An arginine projects from a helix of 2,4-dihydroxyhept-2-ene-1,7-dioic acid aldolase from Planktotalea frisia, and both chains of an antibody Fv meet around it. None of the binders described here has been made or assayed; their structures and binding outcomes are all computed.

Target sequence, possibly a single domain: MKAIASFPTHSANRYLAQLCDHFGRKIKAEHGDAKGSIEFSFGRCQLTASDSDLEILAQADDQTRLDQVIGILTSHLERFAFRENPFLDWQKIETNQPT

Starting Fv: VH: EVQLVQSGAEVKKPGASVKVSCKASGYTFTLNFMYWVRQAPGQGLEWIGEIYPLIALDNFNEKFKSRATLTVDTSTSTAYLELSSLRSEDTAVYYCARPRREHYWGQGTLVTVSS VL: DIQMTQSPSSLSASVGDRVTITCKASQNIGKIAAWFQQKPGKAPKGLIRSASILESGVPSRFSGSGSGTDFTLTISSLQPEDFATYYCQQFHDLIYTFGQGTKVEIK

Structure prediction before any mutation:
Amino acid sequence: MKAIASFPTHSANRYLAQLCDHFGRKIKAEHGDAKGSIEFSFGRCQLTASDSDLEILAQADDQTRLDQVIGILTSHLERFAFRENPFLDWQKIETNQPT
Amino acid sequence: EVQLVQSGAEVKKPGASVKVSCKASGYTFTLNFMYWVRQAPGQGLEWIGEIYPLIALDNFNEKFKSRATLTVDTSTSTAYLELSSLRSEDTAVYYCARPRREHYWGQGTLVTVSS
Amino acid sequence: DIQMTQSPSSLSASVGDRVTITCKASQNIGKIAAWFQQKPGKAPKGLIRSASILESGVPSRFSGSGSGTDFTLTISSLQPEDFATYYCQQFHDLIYTFGQGTKVEIK
């Protein structure tokens, strides 16, 4: 199961790096070249930064686990991007093929 | 409703450690930050640190980073603060709190450090 | 690092008075400021979040304002139950910091 959110910002790569570095204290997380990945025990996410947007793809095996990935990403982005009052409008992606 | 219930008062000697518990109910424990604050007698509020329970990811006030440990037990929805190498100036009421949207506070735990 | 400086440290007021408490941050914190009320022997209670948003169940006589470095809590008409100590709080760079507190006493 997959969900995607987009956050308009001119600081996308900074937030991407902050998220990956912060989670990397506990779990596998890495970033480079305006891309990042975070591997939770309950799912994973991929982040892509452009000049005007931070895109986050969340992925998990079921809805409960997907909600956990969405929840942890949303709560932490809100902390790093607090001055921009972020809103992540998560959209479920219909999965035709696993992975 | 949201409730945060803390463990009872403690009396400790200098050099000991203390572990305070905070049991949460009425909300999704794993998906909400919890932080710890202390208040020495007649003094103001001092933030110690916080934890995100889902992965036990913590962050500390630098003053406490070397002596404080935050942990959680997600099966019991309980957060813990452990403070080591206690000194008399660590005598305080220790609070757990859930920030954001609506602030909820535990009732406080008095820790007295005396020889 | 970020420090919050409250003023006054204490004040005396009568029921019905308008009370104003100020808080200054050492750096621009946008609007990420909160206010708490604490009565003796009790845990703090949230009043205001994000500088101006009342928490649930807080009477409308409480209001907050400010952005950047200067923040204000106002009680438009002081009531007997409002005699307490008030704290401002900020969040910046993953750190929470409280002001020193303002004790509001009966005149």

The prefixes H: and L: mark the binder's heavy and light chains, and unprefixed residues belong to the target. Numbering runs sequentially along each chain, not by an antibody scheme.

That arginine, Arg79, forms a salt bridge with H:Glu50 and lies against H:Phe33, L:Phe91 and L:Leu94. CDR-H2 covers a greasy patch of Phe23, Phe42 and Ile72, while the light chain reaches Phe82 and Arg83. Each mutant is built on the current lead, initially the starting Fv.

## Mutant 1

Judged against the current lead, H:F33R with H:Y52N and L:N28E has a far looser predicted hold. The mutant cannot be placed reliably, so only the old contacts guide us. H:Phe33 lay against Ser75, His76 and Arg79, H:Tyr52 against Ile72 and His76, and L:Asn28 made a backbone hydrogen bond to Arg83. Losing aromatic surface and adding positive charge near Arg79 may both hurt.

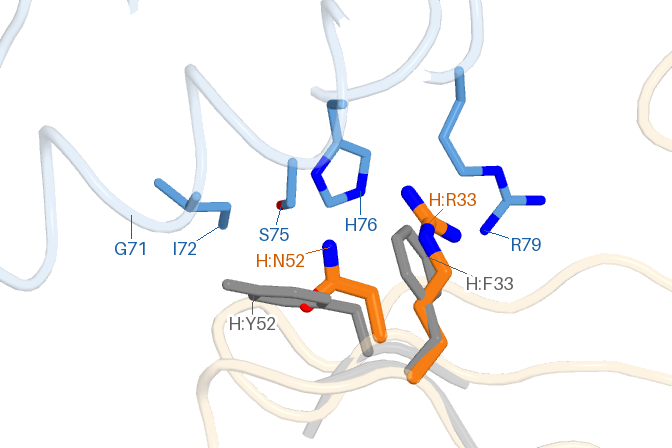
H:F33R and H:Y52N laid onto the earlier pose near Ile72, His76 and Arg79, with old side chains gray, new ones orange and target residues blue. Dashes in these pictures mark polar contacts in a single prediction; the discussion ignores those that don't recur across predictions.

## Mutant 2

H:E50S, H:L57R and L:F91L are expected to weaken the complex greatly, and no dependable pose emerges. Serine cannot keep the salt bridge to Arg79, and L:Phe91 also touched that arginine. H:Leu57 sat among His22, Phe23, Arg25 and Lys26, where another positive charge is plausibly repelled.

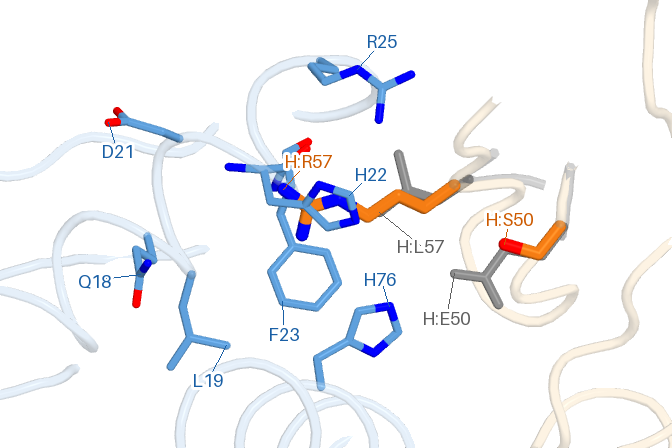
H:L57R and H:E50S laid onto the earlier pose near His22, Phe23, Arg25 and His76.

## Mutant 3

Benchmarked against the current lead, H:F33M, H:Y52L and H:I55V rank far lower for predicted binding. The pose is uncertain. The rings along the Arg79 helix are gone, and the side chain that reached Phe23, Phe42 and Ile72 is shorter. All the replacements are hydrophobic, which suggests that shape matters too.

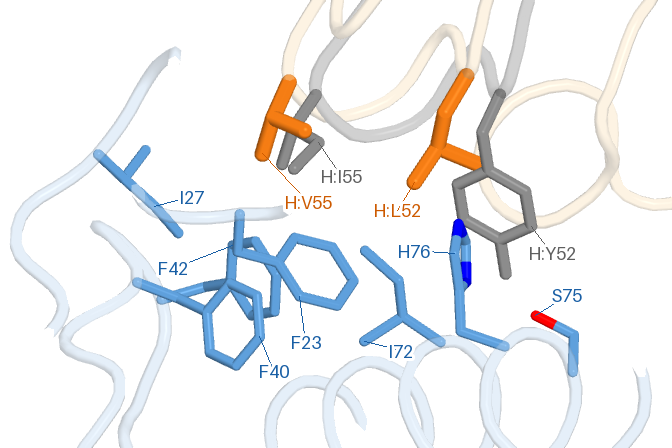
H:Y52L and H:I55V with Phe23, Phe42, Ile72 and His76.

## Mutant 4

For modelled binding, H:R100Y, L:F91Q and L:Y96H are a large step backward. H:Arg100 in CDR-H3 only grazed Glu78, while in CDR-L3 L:Phe91 rested on Arg79 and L:Tyr96 brushed it. With no trustworthy new pose, these modest contacts do not explain so large a loss.

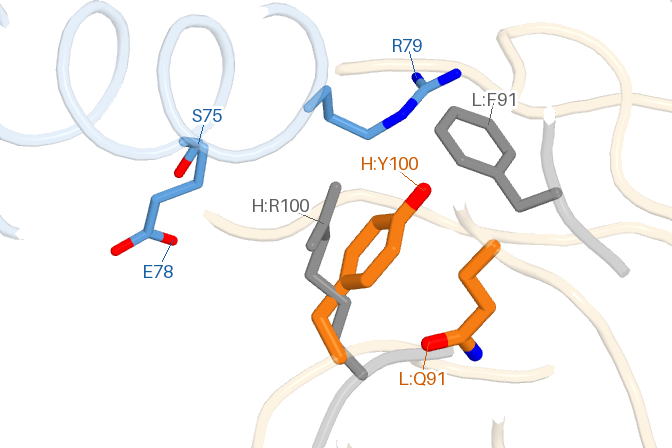
H:R100Y and L:F91Q with Ser75, Glu78 and Arg79.

## Mutant 5

H:F33I, H:L54Q and H:A56L sharply reduce predicted binding and leave the pose unresolved. Besides removing the ring beside Arg79, they put a polar amide where H:Leu54 met Phe42, Gln68 and Ile72. H:Ala56 bonded to Lys26 through its backbone, an arrangement that a bulkier residue might disturb.

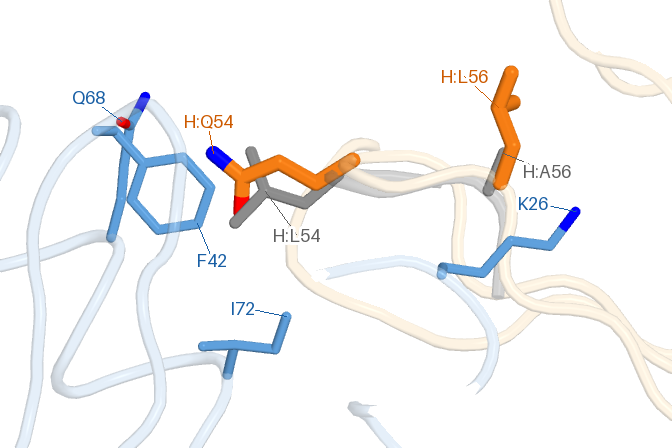
H:L54Q and H:A56L with Lys26, Phe42, Gln68 and Ile72.

## Mutant 6

H:Y52W, L:G30T and L:L94F likely make a looser binder. H:Trp52 keeps His76 but trades Ile72 for Ser75, and L:Phe94 keeps Phe80 but trades Arg79 for His22. L:Thr30 leans on Arg83, yet the hydrogen bonds to it from L:Asn28 and L:His92 disappear. The larger side chains may shift the binder, costing more than new contacts with Gly71 and Arg25 return.

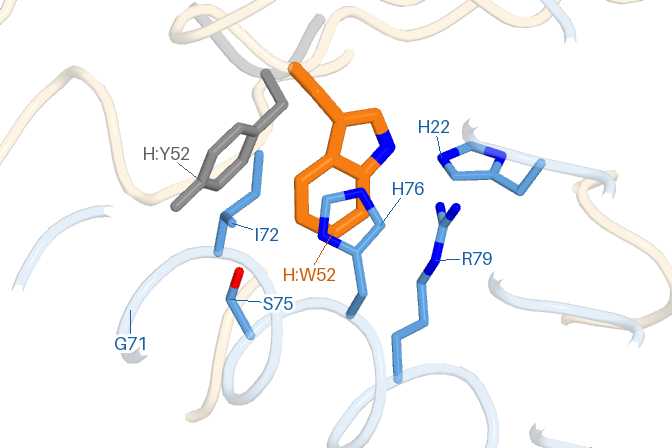
H:Y52W with His22, Ile72, Ser75 and His76.

## Mutant 7

With H:L31G, H:Y52F and H:L54F, the computed grip is much looser, and the placement is doubtful. H:Leu31 in CDR-H1 only skimmed Gln68. Glycine could make that loop floppier, H:Phe52 lacks the tyrosine hydroxyl, and H:Phe54 may crowd Phe42 and Ile72. These possibilities cannot be separated.

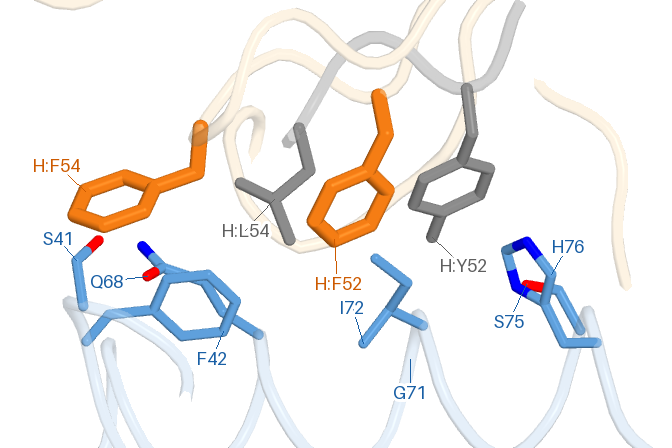
H:L54F and H:Y52F with Phe42, Gln68, Ile72 and His76.

## Mutant 8

H:Y52I, L:I32V and L:H92M are predicted to weaken the complex substantially. H:Ile52 still meets Ile72 and His76, and L:Val32 keeps Phe82 while adding Arg83. But L:Met92 loses the histidine's contact with Phe82 and hydrogen bond to Arg83, and L:Asn28 lets go of Arg83 too. Losing these polar links may outweigh a new salt bridge from H:Arg101 to Glu78.

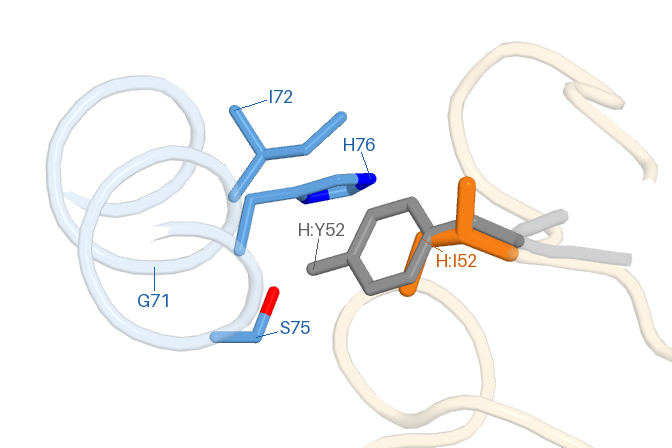
H:Y52I with Gly71, Ile72, Ser75 and His76.

## Mutant 9

H:F33Q, H:L54N and H:A56L rank well below the current lead in predicted binding. No credible pose is found. As in mutant 5, leucine enters beside Lys26, and amides now replace both the ring by Arg79 and the leucine by Phe42. Burying such polar groups without partners is generally costly.

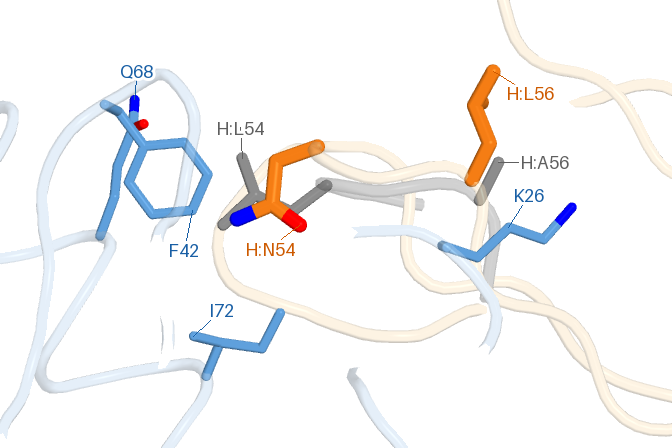
H:L54N and H:A56L with Lys26, Phe42, Gln68 and Ile72.

## Mutant 10

In predicted binding, H:I55V, H:L57E and H:R101G are neither a gain nor a loss. H:Val55 retains only Ile72, while H:Glu57 exchanges the leucine's packing for hydrogen bonds to His22 and His76. Position H:101 has no steady contact before or after. The links from H:Ala56 to Lys26 and H:Asp58 to Arg25 vanish, but new ones to Gly71 and Ser75 may compensate. The current lead stays.

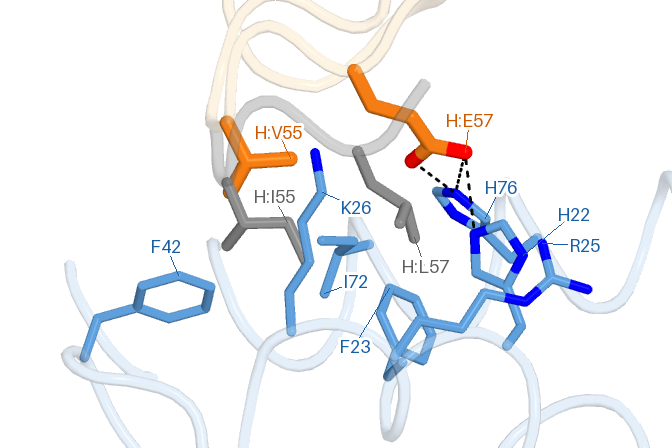
H:L57E and H:I55V with His22, Phe23, Ile72 and His76.

## Mutant 11

L:G30N, L:F91N and L:H92D improve predicted binding, and this mutant becomes the current lead. Where glycine hardly reached Arg83, L:Asn30 hydrogen-bonds to its backbone. L:Asp92 gives up Phe82 but turns a hydrogen bond with Arg83 into a salt bridge, while L:Asn91 only grazes Arg79 and Phe82. H:Leu31 and H:Tyr52 also gain contacts with Ser75. Better polar pairing around Arg83 is a plausible cause, though no mutation is isolated.

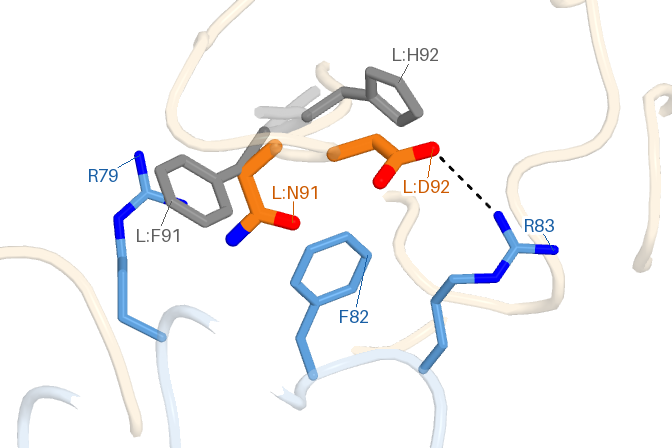
L:F91N and L:H92D with Arg79, Phe82 and Arg83.

## Mutant 12

H:L31Y, H:I55V and H:L57F likely give a much looser binder, whose pose cannot be trusted. In the current lead, H:Leu31 meets Gly71 and Ser75, H:Ile55 covers the greasy patch, and H:Leu57 lies against His22 and Phe23. Since mutant 10 tolerated H:I55V, crowding by the new rings is the more natural suspicion.

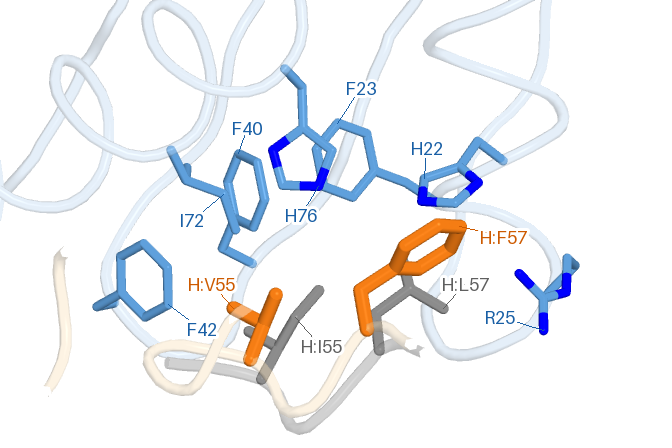
H:L57F and H:I55V laid onto the earlier pose near His22, Phe23, Phe42 and Ile72.

## Mutant 13

The modelled hold of H:D58Y, L:D93W and L:L94R is far looser than the current lead's. H:Tyr58 keeps the backbone bond to Arg25 but loses the salt bridge. L:Trp93 reaches Arg79 and Phe80, which aspartate did not, while L:Arg94 gives up the leucine's grip on both. Removing acids and adding a base probably suits this positively charged surface poorly.

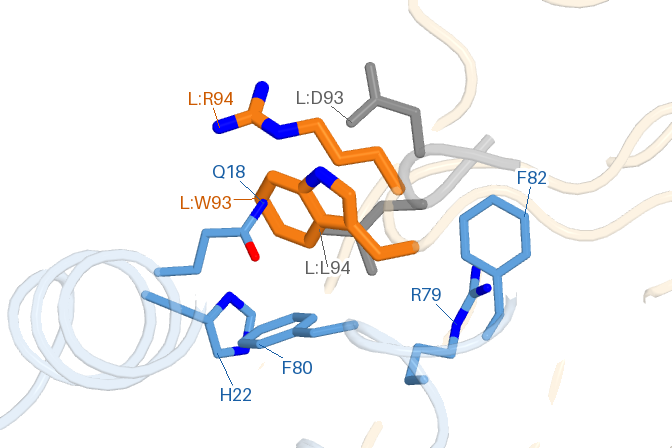
L:D93W and L:L94R with His22, Arg79, Phe80 and Phe82.

## Mutant 14

H:L31W, H:F33Y and H:A56L are expected to weaken the complex severely, with no reliable placement. Each adds bulk at an existing contact: H:31 by Gly71 and Ser75, H:33 by His76 and Arg79, and H:56 by Lys26. There may simply be too little room.

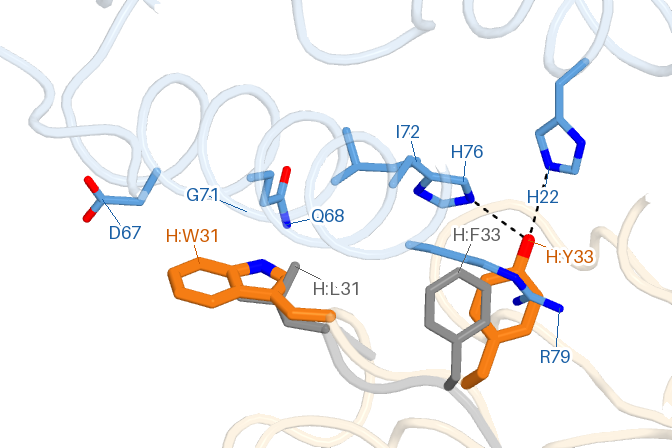
H:F33Y and H:L31W with Gln68, Gly71, His76 and Arg79.

## Mutant 15

H:P99S, L:A33H and L:A51L rank higher for predicted binding and are carried forward as the current lead. None of the old residues held a steady contact. H:Ser99 now makes a backbone hydrogen bond to Arg79, perhaps because removing proline frees the loop. L:His33 takes over Phe82 from L:Ile32, while L:Leu51 stays out of contact. Elsewhere, L:Asn91 bonds to the Arg79 backbone and L:Asp93 to Gln18, though L:Leu94 loses its bond to Arg79. The credit belongs to the set.

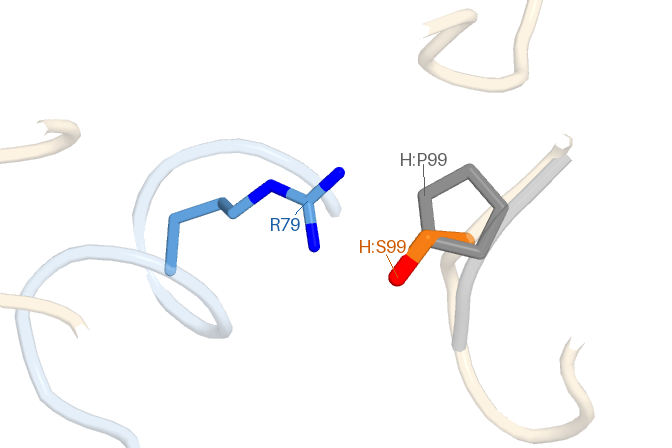
H:P99S with Arg79.

## Mutant 16

For computed binding, H:F33Y, H:L57T and L:I29D are a step backward. H:Tyr33 loses Ser75 but gains hydrogen bonds to His22 and His76. H:Thr57 retains only Lys26, H:Asp58 releases Arg25, and L:Asp29 loses the backbone bond to Arg83. Unlike the glutamate in mutant 10, threonine offers no new bonds in return, which may contribute.

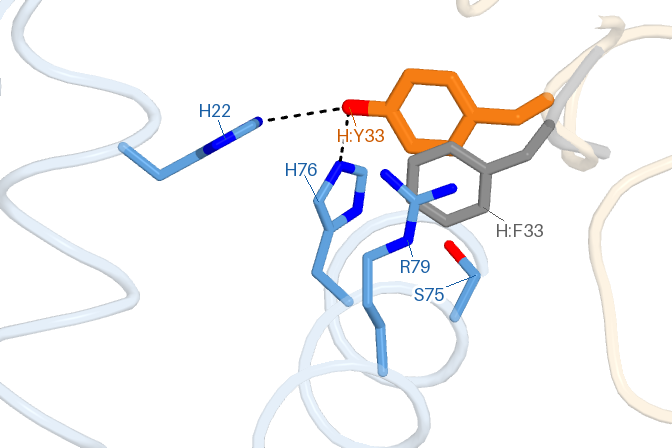
H:F33Y with His22, Ser75, His76 and Arg79.

## Mutant 17

H:R100S, L:I32T and L:H33R reduce predicted binding. H:Arg100 forms a salt bridge with Glu78 in the current lead, whereas serine merely brushes Arg79. L:Thr32 moves onto Phe82, but L:Arg33 leaves it, and L:Asp93 loses Gln18. The missing charge pair and histidine ring are both plausible costs.

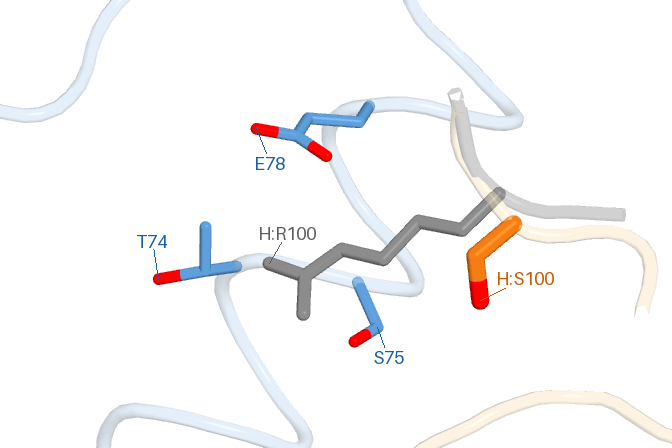
H:R100S with Thr74, Ser75 and Glu78.

## Mutant 18

H:L31V, L:H33D and L:Y96W likely loosen the binder. H:Val31 skims Ser75 just as leucine did, while L:Asp33 nearly loses Phe82. L:Trp96 gives up the tyrosine's hydrogen bond and packing with Arg79, and H:Ser99 loses its bond there too. A new bond from H:Tyr35 to Arg79 apparently does not make up the difference.

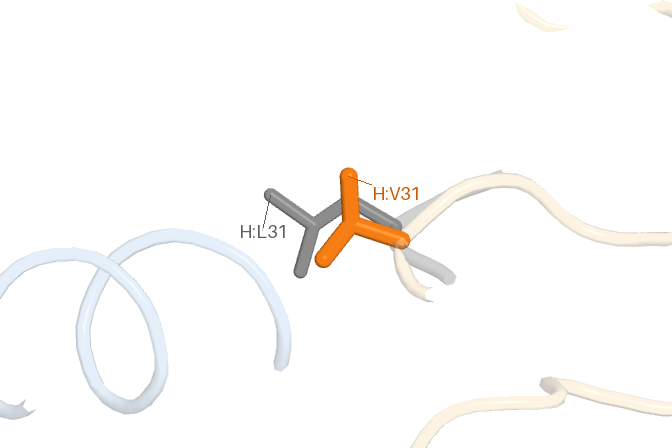
H:L31V, with no target residue close enough to be drawn.

## What the target wants

The best design is mutant 15, predicted to bind far better than the start and with a confidently modelled interface. It carries H:P99S, L:G30N, L:A33H, L:A51L, L:F91N and L:H92D.

Final Fv: VH: EVQLVQSGAEVKKPGASVKVSCKASGYTFTLNFMYWVRQAPGQGLEWIGEIYPLIALDNFNEKFKSRATLTVDTSTSTAYLELSSLRSEDTAVYYCARSRREHYWGQGTLVTVSS VL: DIQMTQSPSSLSASVGDRVTITCKASQNINKIHAWFQQKPGKAPKGLIRSLSILESGVPSRFSGSGSGTDFTLTISSLQPEDFATYYCQQNDDLIYTFGQGTKVEIK

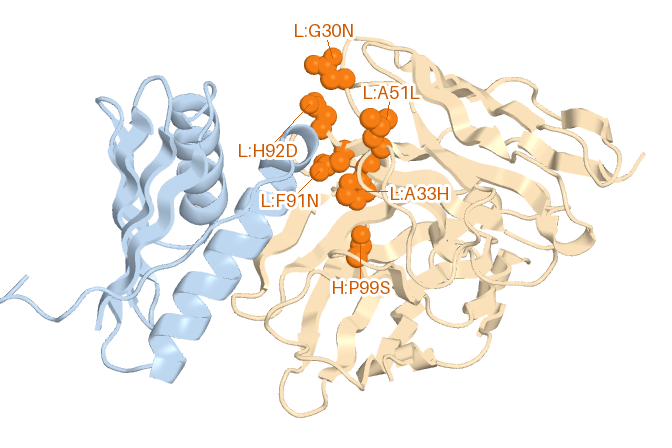
The final complex, with the target pale blue, the binder pale orange and side chains that differ from the start as orange spheres.

Because mutations always came in groups, these preferences are inferences. The predictions favor surrounding Arg79 with an acid at H:50, a ring at H:33 and hydrogen bonds from H:Ser99, L:Asn91 and L:Tyr96. They favor tyrosine at H:52 along the same helix, medium aliphatic residues at H:54 and H:55 over Phe42 and Ile72, and leucine at L:94 against Phe80. Leucine suits H:57, although glutamate was tolerated in one combination.

Around that core, the predictions favor matching charges, with H:Asp58 facing Arg25 and H:Arg100 and H:Arg101 facing Glu78. They also favor histidine at L:33 on Phe82 and polar light-chain loops around Arg83. In the final model, Arg83 is held by L:Ile29, L:Lys31 and L:Asn91, largely through backbone bonds, so the L:Asp92 salt bridge seen earlier should not be assumed to persist.

The predictions argue against extra bulk at H:31 and H:56, polar or aromatic replacements at H:54, and new arginines facing the target's basic residues. Every mutant that replaced H:Phe33 or H:Tyr52 lost predicted binding, so those rings are best left in place.